# Reading a two-helix minibinder against an HNH endonuclease motif protein

The target is an HNH endonuclease signature motif containing protein from Burkholderiaceae.

Target sequence: MSVEVRQEQPAFRKAVFEAYGRRCAVSGCDIPEVLEAAHLRGRNWRSGHNAATDGILLRRDLHTLYDRELLELSDGFARFSPRVAHHYAHLEGVSTR

Starting design, a 63-residue minibinder: MEELIIFLIILFIRIIKLMKRYKELKASGSSEEEIREAGRRIIYQMRRLAETREELRRALESQ

Nothing here has been tested at the bench: the structures, and every effect on binding, are a model's predictions.

## Helix 1 at P82, helix 2 at F77

The starting design is the current lead. What happens if the phenylalanine at binder position 7, on helix 1, becomes leucine, F7L?

Result: F7L underperforms the current lead in silico, so the lead stays as it is. In the lead, binder F7 packs against target P82, A85 and E92. The model does not settle on a placement for L7, so its own contacts can't be read. A likely reason for the drop is size: leucine is smaller than phenylalanine and has less surface to cover three target residues.

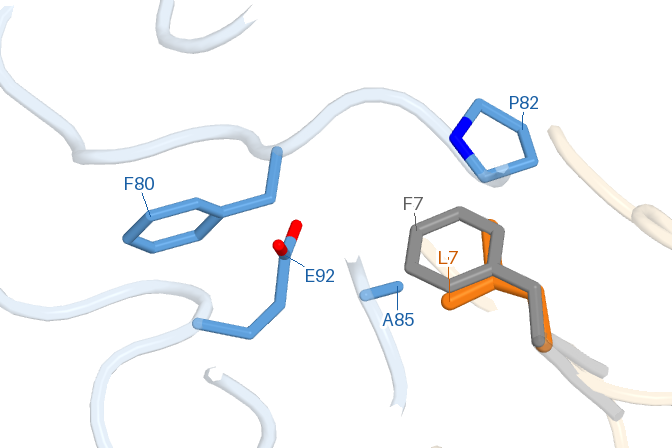
Close-up of F7L, with the old side chain in gray, the new one in orange and target residues F80, P82, A85 and E92 in blue. Dashes in these pictures mark polar contacts in a single prediction; the discussion ignores those that don't recur across predictions.

Now cross to helix 2. Can histidine stand in for tyrosine at binder position 44, Y44H?

Result: predicted binding is reduced, and Y44 is kept. The tyrosine rests on target D75 and F77. Histidine's position is left uncertain by the model. It is still aromatic, but it is smaller and lacks the phenol group, so it probably offers F77 less ring surface.

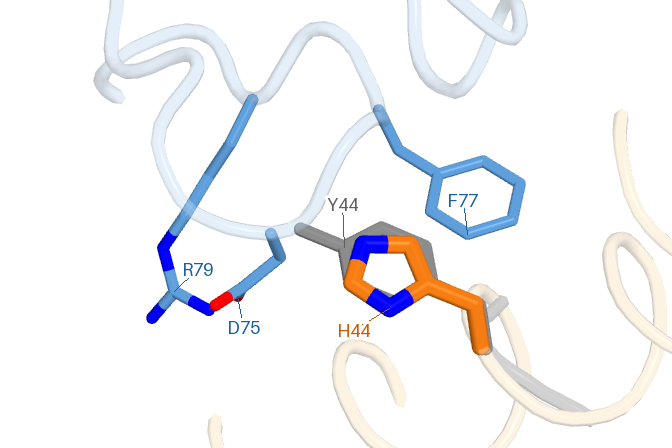
Y44H laid onto the earlier design's pose, with target residues D75, F77 and R79.

## Helix 1 beside A89

Binder position 14, further along helix 1, holds a long, charged arginine. What does a short, neutral, polar side chain do there, R14N?

Result: R14N far outperforms the current lead in silico and becomes the new lead. R14 made only light contact with target A89, H90, E92 and V94. The side chain of N14 instead forms a hydrogen bond to the backbone of target A89. The likely gain is a specific polar contact in place of a loose one.

The rest of the interface shifts too. Binder Y44 now hydrogen-bonds to target E92 and packs on E92 and G93, while E3 gives up P82, L11 gives up E92 and R41 gives up F77. The edit is a single one, but its effect is not confined to position 14.

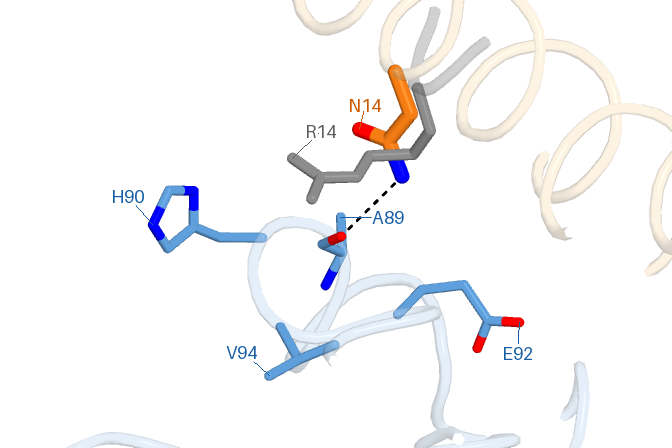
Close-up of R14N, with target residues A89, H90, E92 and V94.

## From P82 across to E92

With N14 in place, what do three simultaneous edits do: L4Y and F7M on helix 1, with Q45Y on helix 2?

Result: predicted binding is essentially unchanged for L4Y/F7M/Q45Y, and the current lead stands. Y4 still packs on target P82, as L4 did, and M7 still covers P82, A85 and E92, as F7 did. Y45 keeps the hydrogen bond to the backbone of E92 that Q45 made, and adds packing on E92 and G93.

Elsewhere there are gains (E3 on P82, I6 on H86, I10 on A85) and losses (I10 on H86, R41 on V94, and N14's hydrogen bond to A89). The plausible reading is that gains and losses cancel, though the three edits can't be separated.

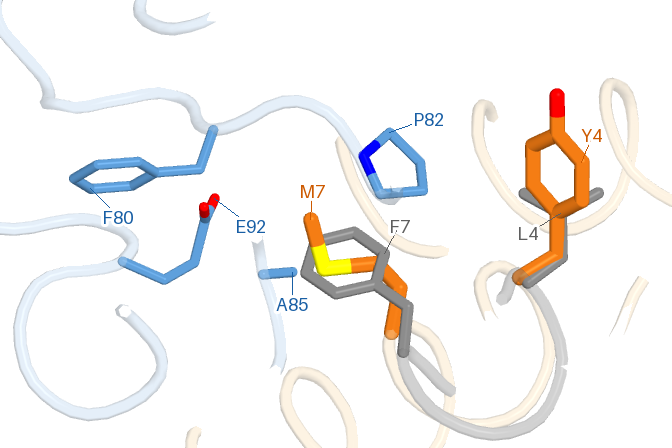
Close-up of F7M and L4Y, with target residues F80, P82, A85 and E92.

What if three charged positions change at once: E3V on helix 1, R40V and R41H on helix 2?

Result: E3V/R40V/R41H far underperforms the current lead in silico and is dropped. In the lead, E3 packs on target R83, R40 only grazes F77, and R41 hydrogen-bonds to the backbone of G93 while packing on V94. None of the three new side chains is placed with confidence. Valine can't attract the positive charge of R83 as glutamate can, which may contribute, but the blame can't be divided among the three.

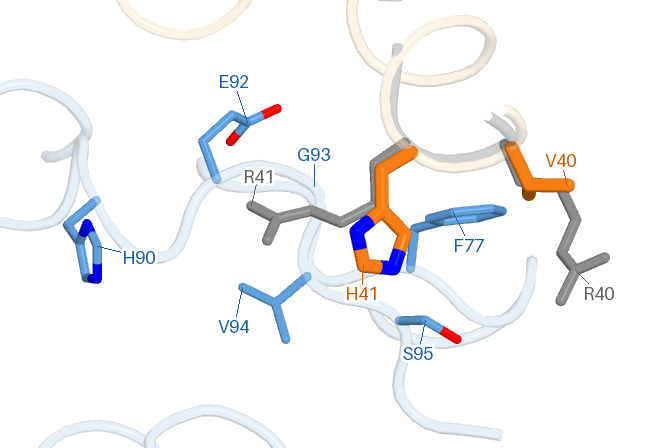
R41H and R40V laid onto the earlier design's pose, with target residues F77, H90, E92, G93, V94 and S95.

Return to position 7. Does isoleucine serve there, F7I?

Result: predicted binding is sharply reduced, and F7 remains. The phenylalanine still covers target P82, A85 and E92 in the lead, while I7 has no dependable placement. Isoleucine is also nonpolar, so a loss of hydrophobic character is unlikely to be the explanation. Its smaller size may matter, but the contacts don't show why the fall is so large.

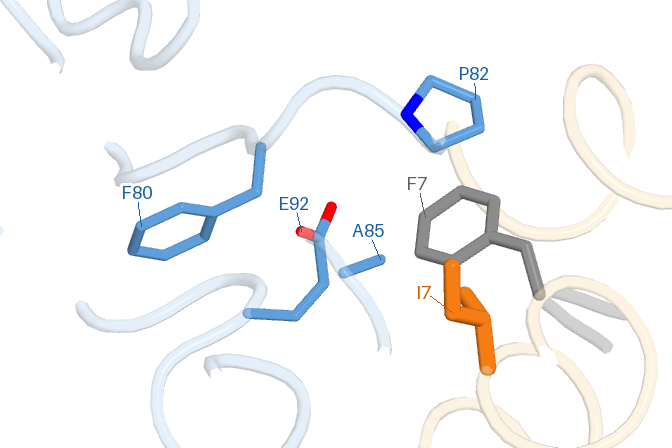
Close-up of F7I, with target residues F80, P82, A85 and E92.

## Polar contacts along both helices

What follows when three polar side chains change together: N14W on helix 1, with R41Q and R48I on helix 2?

Result: N14W/R41Q/R48I falls far below the current lead in silico, and none of it is carried forward. The lead's N14 hydrogen-bonds to the backbone of target A89, and R41 does the same at G93 while packing on V94. R48 forms a salt bridge with E92, hydrogen-bonds to the backbone of F80 and packs on R79, despite sharing that residue's positive charge. The model can't place the replacements reliably. Isoleucine has no charge to offer E92, a probable cost, although the other two edits may cost as much or more.

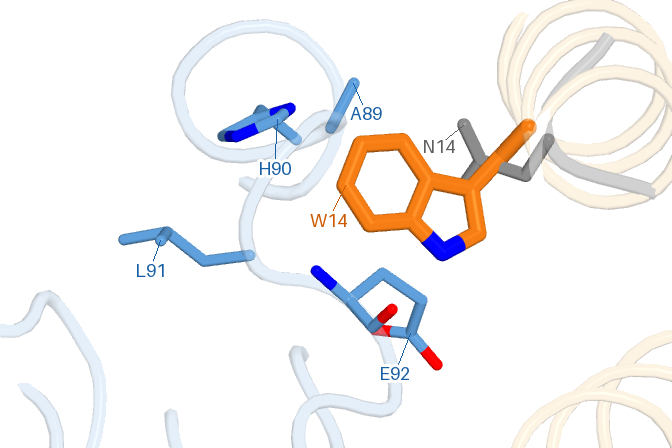
N14W laid onto the earlier design's pose, with target residues A89, H90, L91 and E92.

Binder R40 lies near an aromatic target residue, F77. Is a phenylalanine better there, R40F?

Result: R40F underperforms the current lead in silico, and R40 stays. The arginine touches F77 only lightly, yet F40 finds no lasting target contact at all. L11 gains packing on E92, but three hydrogen bonds vanish elsewhere: N14 to the backbone of A89, E37 to S95 and Y44 to E92. Those losses fit the result, though why an edit at position 40 should bring them about is not clear from the contacts.

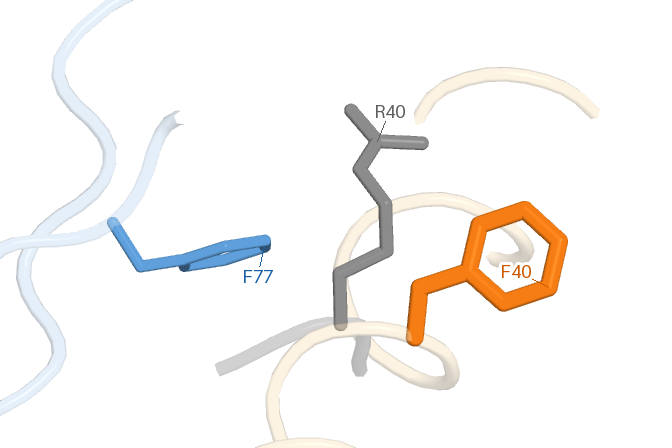
Close-up of R40F, with target residue F77.

How do these three edits fare together: I10L on helix 1, E37N and R41H on helix 2?

Result: predicted binding is sharply reduced for I10L/E37N/R41H, so the lead is unchanged. I10 packs on target H86 and A89, E37 hydrogen-bonds to S95, and R41 holds the G93 backbone and packs on V94. No new side chain has a trustworthy position. Asparagine and histidine are both shorter than the residues they replace, so reach may be part of the problem, but no single edit can be singled out.

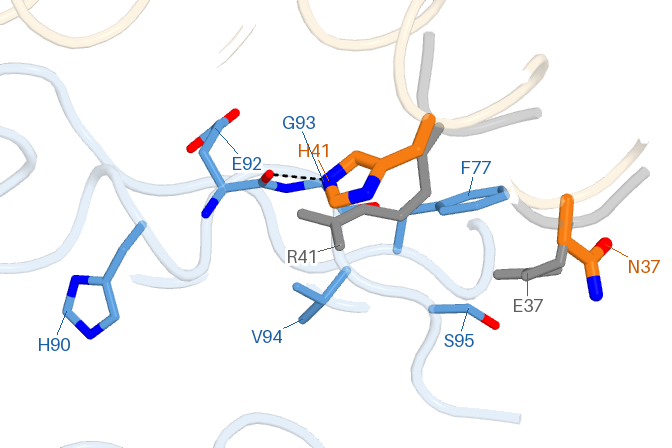
Close-up of R41H and E37N, with target residues F77, H90, E92, G93, V94 and S95.

## The helix 1 face toward P82, H86 and A89

Three edits now fall along helix 1: L4E, I10V and N14M. Does the face tolerate them?

Result: L4E/I10V/N14M far underperforms the current lead in silico and is set aside. L4 packs on target P82, I10 on H86 and A89, and N14 hydrogen-bonds to the backbone of A89. The new side chains are all modelled without certainty. One mismatch is plausible: glutamate puts a charge beside nonpolar P82. How much that matters next to the other two edits is unknown.

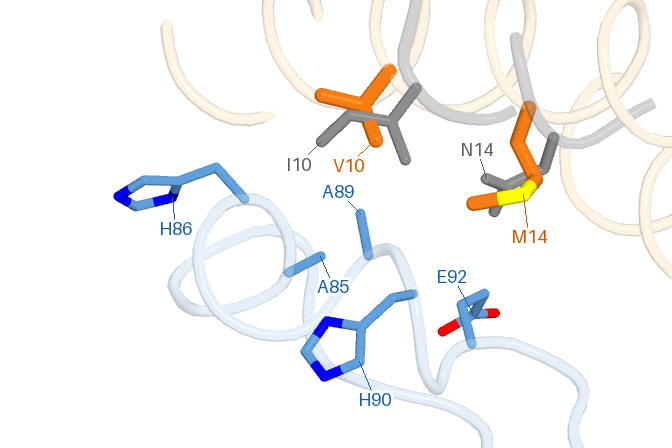
Close-up of I10V and N14M, with target residues A85, H86, A89, H90 and E92.

## Y44 and its neighbors

What becomes of the interface when L11T on helix 1 joins E37N and Y44R on helix 2?

Result: predicted binding is again sharply reduced, and L11T/E37N/Y44R is not kept. In the lead, Y44 packs on target F77, E92 and G93 and hydrogen-bonds to E92. E37 bonds to S95, and L11 has only slight contact with E92. The model leaves all three replacements unresolved. Arginine could attract E92 by charge but has no aromatic ring for F77, which may be one cost among several.

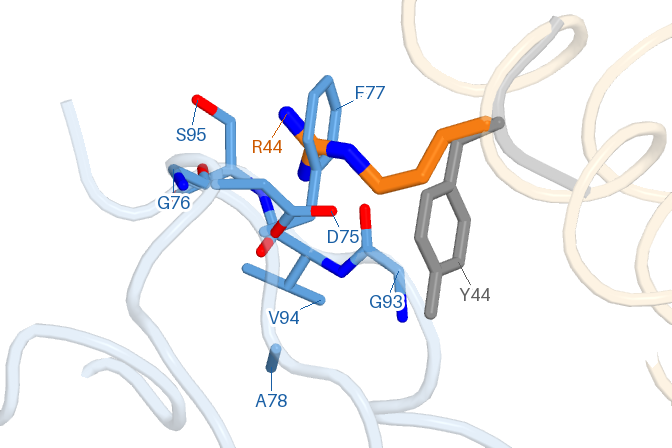
Y44R laid onto the earlier design's pose, with target residues D75, G76, F77, A78, G93, V94 and S95.

And if position 44 turns greasy instead, as Y44L, alongside L11M and R40Q?

Result: L11M/R40Q/Y44L lands far below the current lead in silico, and the lead keeps its place. L11 and R40 touch the target only lightly, at E92 and F77 respectively, whereas Y44 has the contacts just described. No replacement is confidently positioned. Leucine can't hydrogen-bond to E92 through its side chain, so losing tyrosine is a reasonable suspect, though not an isolated one.

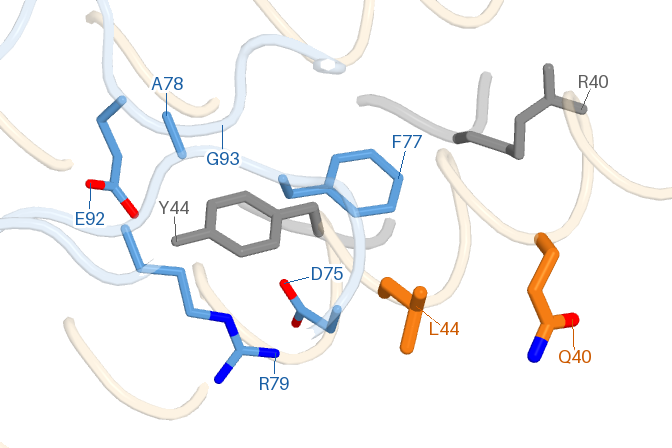
Close-up of Y44L and R40Q, with target residues D75, F77, A78, R79, E92 and G93.

Can the interface absorb I10K and L11Y on helix 1 together with E51L on helix 2?

Result: predicted binding is sharply reduced, and I10K/L11Y/E51L goes no further. I10 packs on target H86 and A89, L11 brushes E92, and E51 forms a salt bridge with R79. The new contacts remain undetermined. Leucine can't form that salt bridge, which could hurt, but the mutant doesn't say how the loss divides among its edits.

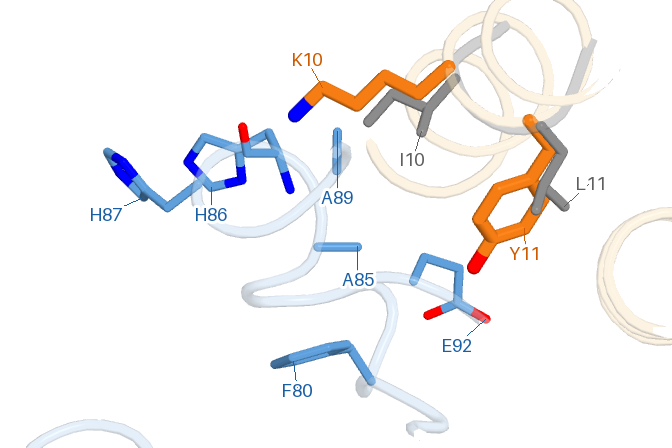
I10K and L11Y laid onto the earlier design's pose, with target residues F80, A85, H86, H87, A89 and E92.

## P82 again, with helix 2 at E92

Leucine returns to position 7, now with company on helix 2: F7L, Q45N and M46K. What does the combination do?

Result: F7L/Q45N/M46K outperforms the current lead in silico, and all three edits are carried forward. L7 packs on target P82 alone, giving up A85 and E92. N45 keeps Q45's hydrogen bond to the backbone of E92, and position 46 has no steady target contact before or after.

Around them, E3 regains P82, I10 regains A85, and R41's side chain trades the backbone of G93 for that of H90. E37's hydrogen bond to S95 moves to that residue's backbone. The neighbors' new packing may make up for what L7 gives up, but the gain belongs to the set. F7L on its own, in the starting design, was unfavorable.

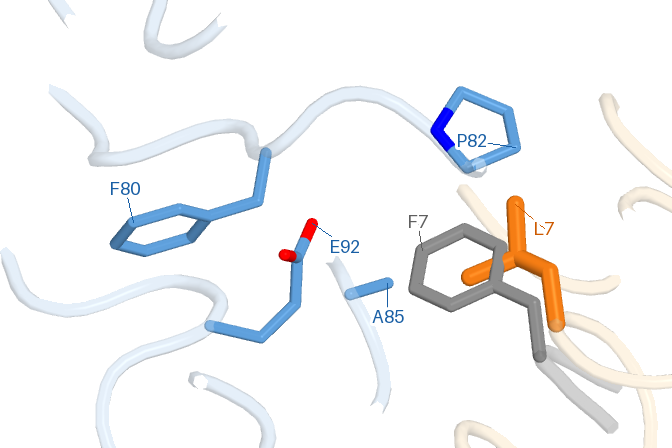
Close-up of F7L, with target residues F80, P82, A85 and E92.

What if three helix 2 positions change at once, Y44Q, N45E and E51Q?

Result: Y44Q/N45E/E51Q far underperforms the current lead in silico, which is left unchanged. Y44 packs on target F77, E92 and G93 and hydrogen-bonds to E92, N45 bonds to the backbone of E92, and E51 pairs with R79. The replacements have no reliable placement. N45E sets a negative charge near negative E92, a plausible cost that can't be weighed apart from the other two edits.

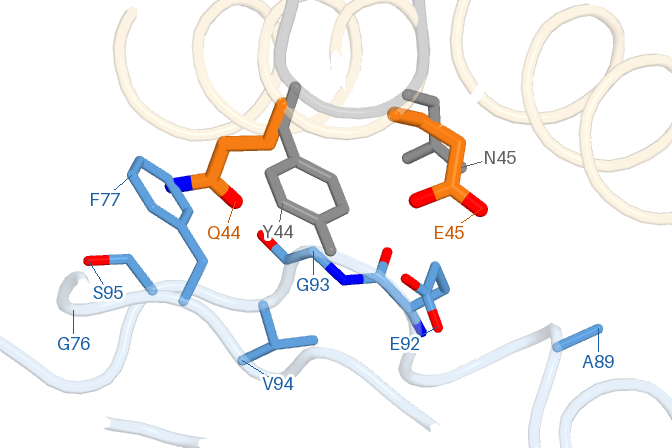
Y44Q and N45E laid onto the earlier design's pose, with target residues G76, F77, A89, E92, G93, V94 and S95.

Does asparagine suit position 44, in a mutant that also carries I9R on helix 1 and E37D on helix 2?

Result: I9R/E37D/Y44N underperforms in silico, and the lead holds. Here the new contacts can be read. N44 still packs on target F77 and G93 and gains hydrogen bonds to S95 and to the backbone of G93, but it loses both its packing on E92 and its hydrogen bond there. D37 no longer reaches S95, probably because aspartate is shorter than glutamate. Position 9 has no steady target contact either way, and L11 gains packing on E92. New hydrogen bonds evidently don't guarantee a better prediction.

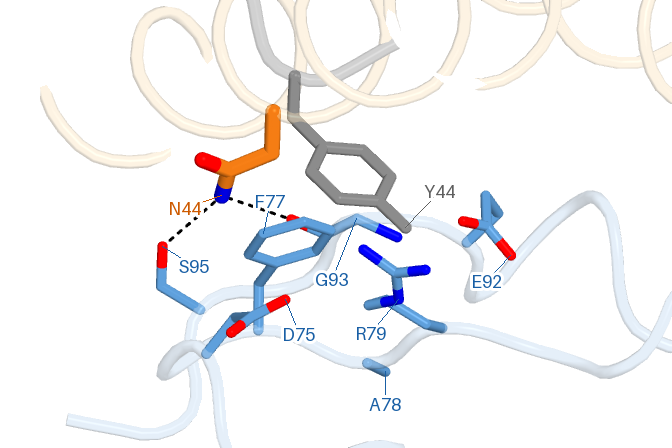
Close-up of Y44N, with target residues D75, F77, A78, R79, E92, G93 and S95.

## Helix 2 between E92 and R79

What do N45H, A50P and R53E do together, all on helix 2?

Result: predicted binding is improved, and N45H/A50P/R53E becomes the current lead. H45 packs on target E92, replacing N45's hydrogen bond to that residue's backbone. Positions 50 and 53 have no steady target contact before or after, while Y44 gains packing on R79. Histidine's ring may give E92 more to rest against than asparagine did, but the contacts don't reveal what P50 and E53 contribute.

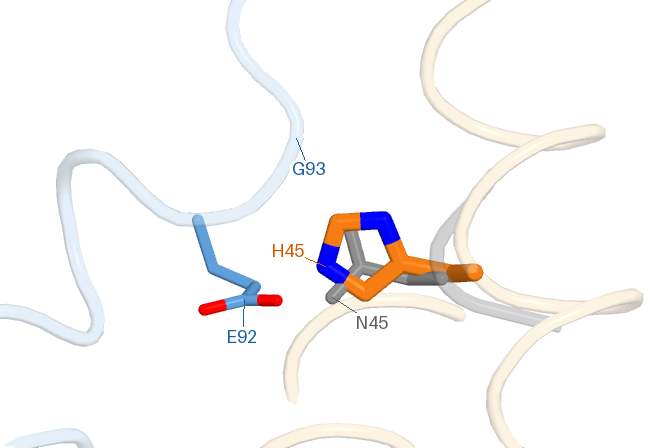
Close-up of N45H, with target residues E92 and G93.

What happens when R41S, Y44V and E51R meet in one mutant?

Result: predicted binding is sharply reduced, and R41S/Y44V/E51R is rejected. In the lead, R41 hydrogen-bonds to the backbone of target H90 and E92 and packs on G93 and V94. Y44 packs on F77, R79, E92 and G93 and bonds to E92, while E51 pairs with R79. The new side chains have no firm positions. E51R would set like charges together at R79, one likely cost among three edits.

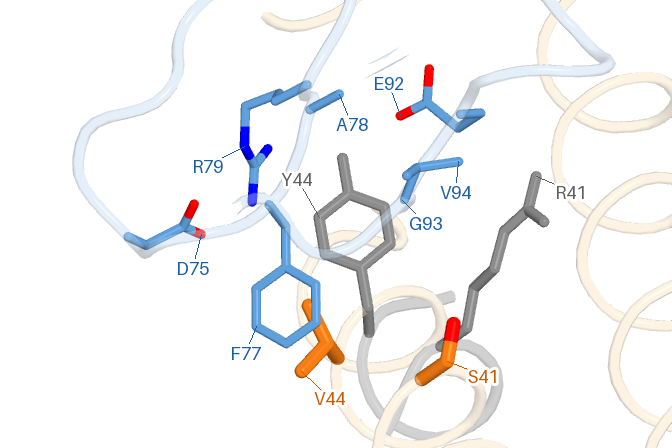
Y44V and R41S laid onto the earlier design's pose, with target residues D75, F77, A78, R79, E92, G93 and V94.

## The overall best

The best design is the N45H/A50P/R53E mutant, which also carries R14N, F7L and M46K from earlier. It far outperforms the starting design in silico.

Final design: MEELIILLIILFINIIKLMKRYKELKASGSSEEEIREAGRRIIYHKRRLPETEEELRRALESQ

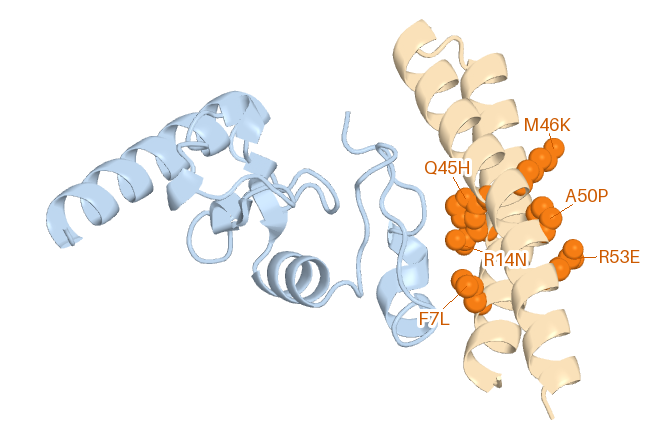
The whole final complex, with the target in pale blue, the binder in pale orange and the side chains that differ from the start as orange spheres.

## What this target wants from a binder

On helix 1, the predictions favor nonpolar side chains facing P82, A85, H86 and A89. Positions 4, 7 and 10 do this work. Position 4 accepts tyrosine within a neutral set. Position 7 depends on context: isoleucine alone is poor, methionine is tolerated in a set, and leucine is unfavorable alone but part of a successful set. Every change at I10 comes in a strongly unfavorable set, so keeping it is prudent, not proven. Position 14 has the clearest single lesson: asparagine is strongly favored over arginine. Tryptophan and methionine appear there only in sets that fall.

On helix 2, Y44 is the side chain to protect. Histidine alone is worse, and every set replacing this tyrosine also falls. An aromatic ring with a polar hydroxyl seems to suit the ground between F77 and E92. Position 45 is more adaptable, with asparagine and histidine both appearing in improved sets.

The charged residues R41, R48 and E51 deserve caution. They serve the backbone from H90 to G93, E92 and R79, and every set that alters them fares far worse, though none isolates them. At R40, phenylalanine alone is unfavorable, despite F77 nearby.

The predictions favor keeping these polar anchors over trading them for greasy or shorter side chains. They also advise caution about adding negative charge near E92 or positive charge near R79, and about judging an edit only by the contacts it gains.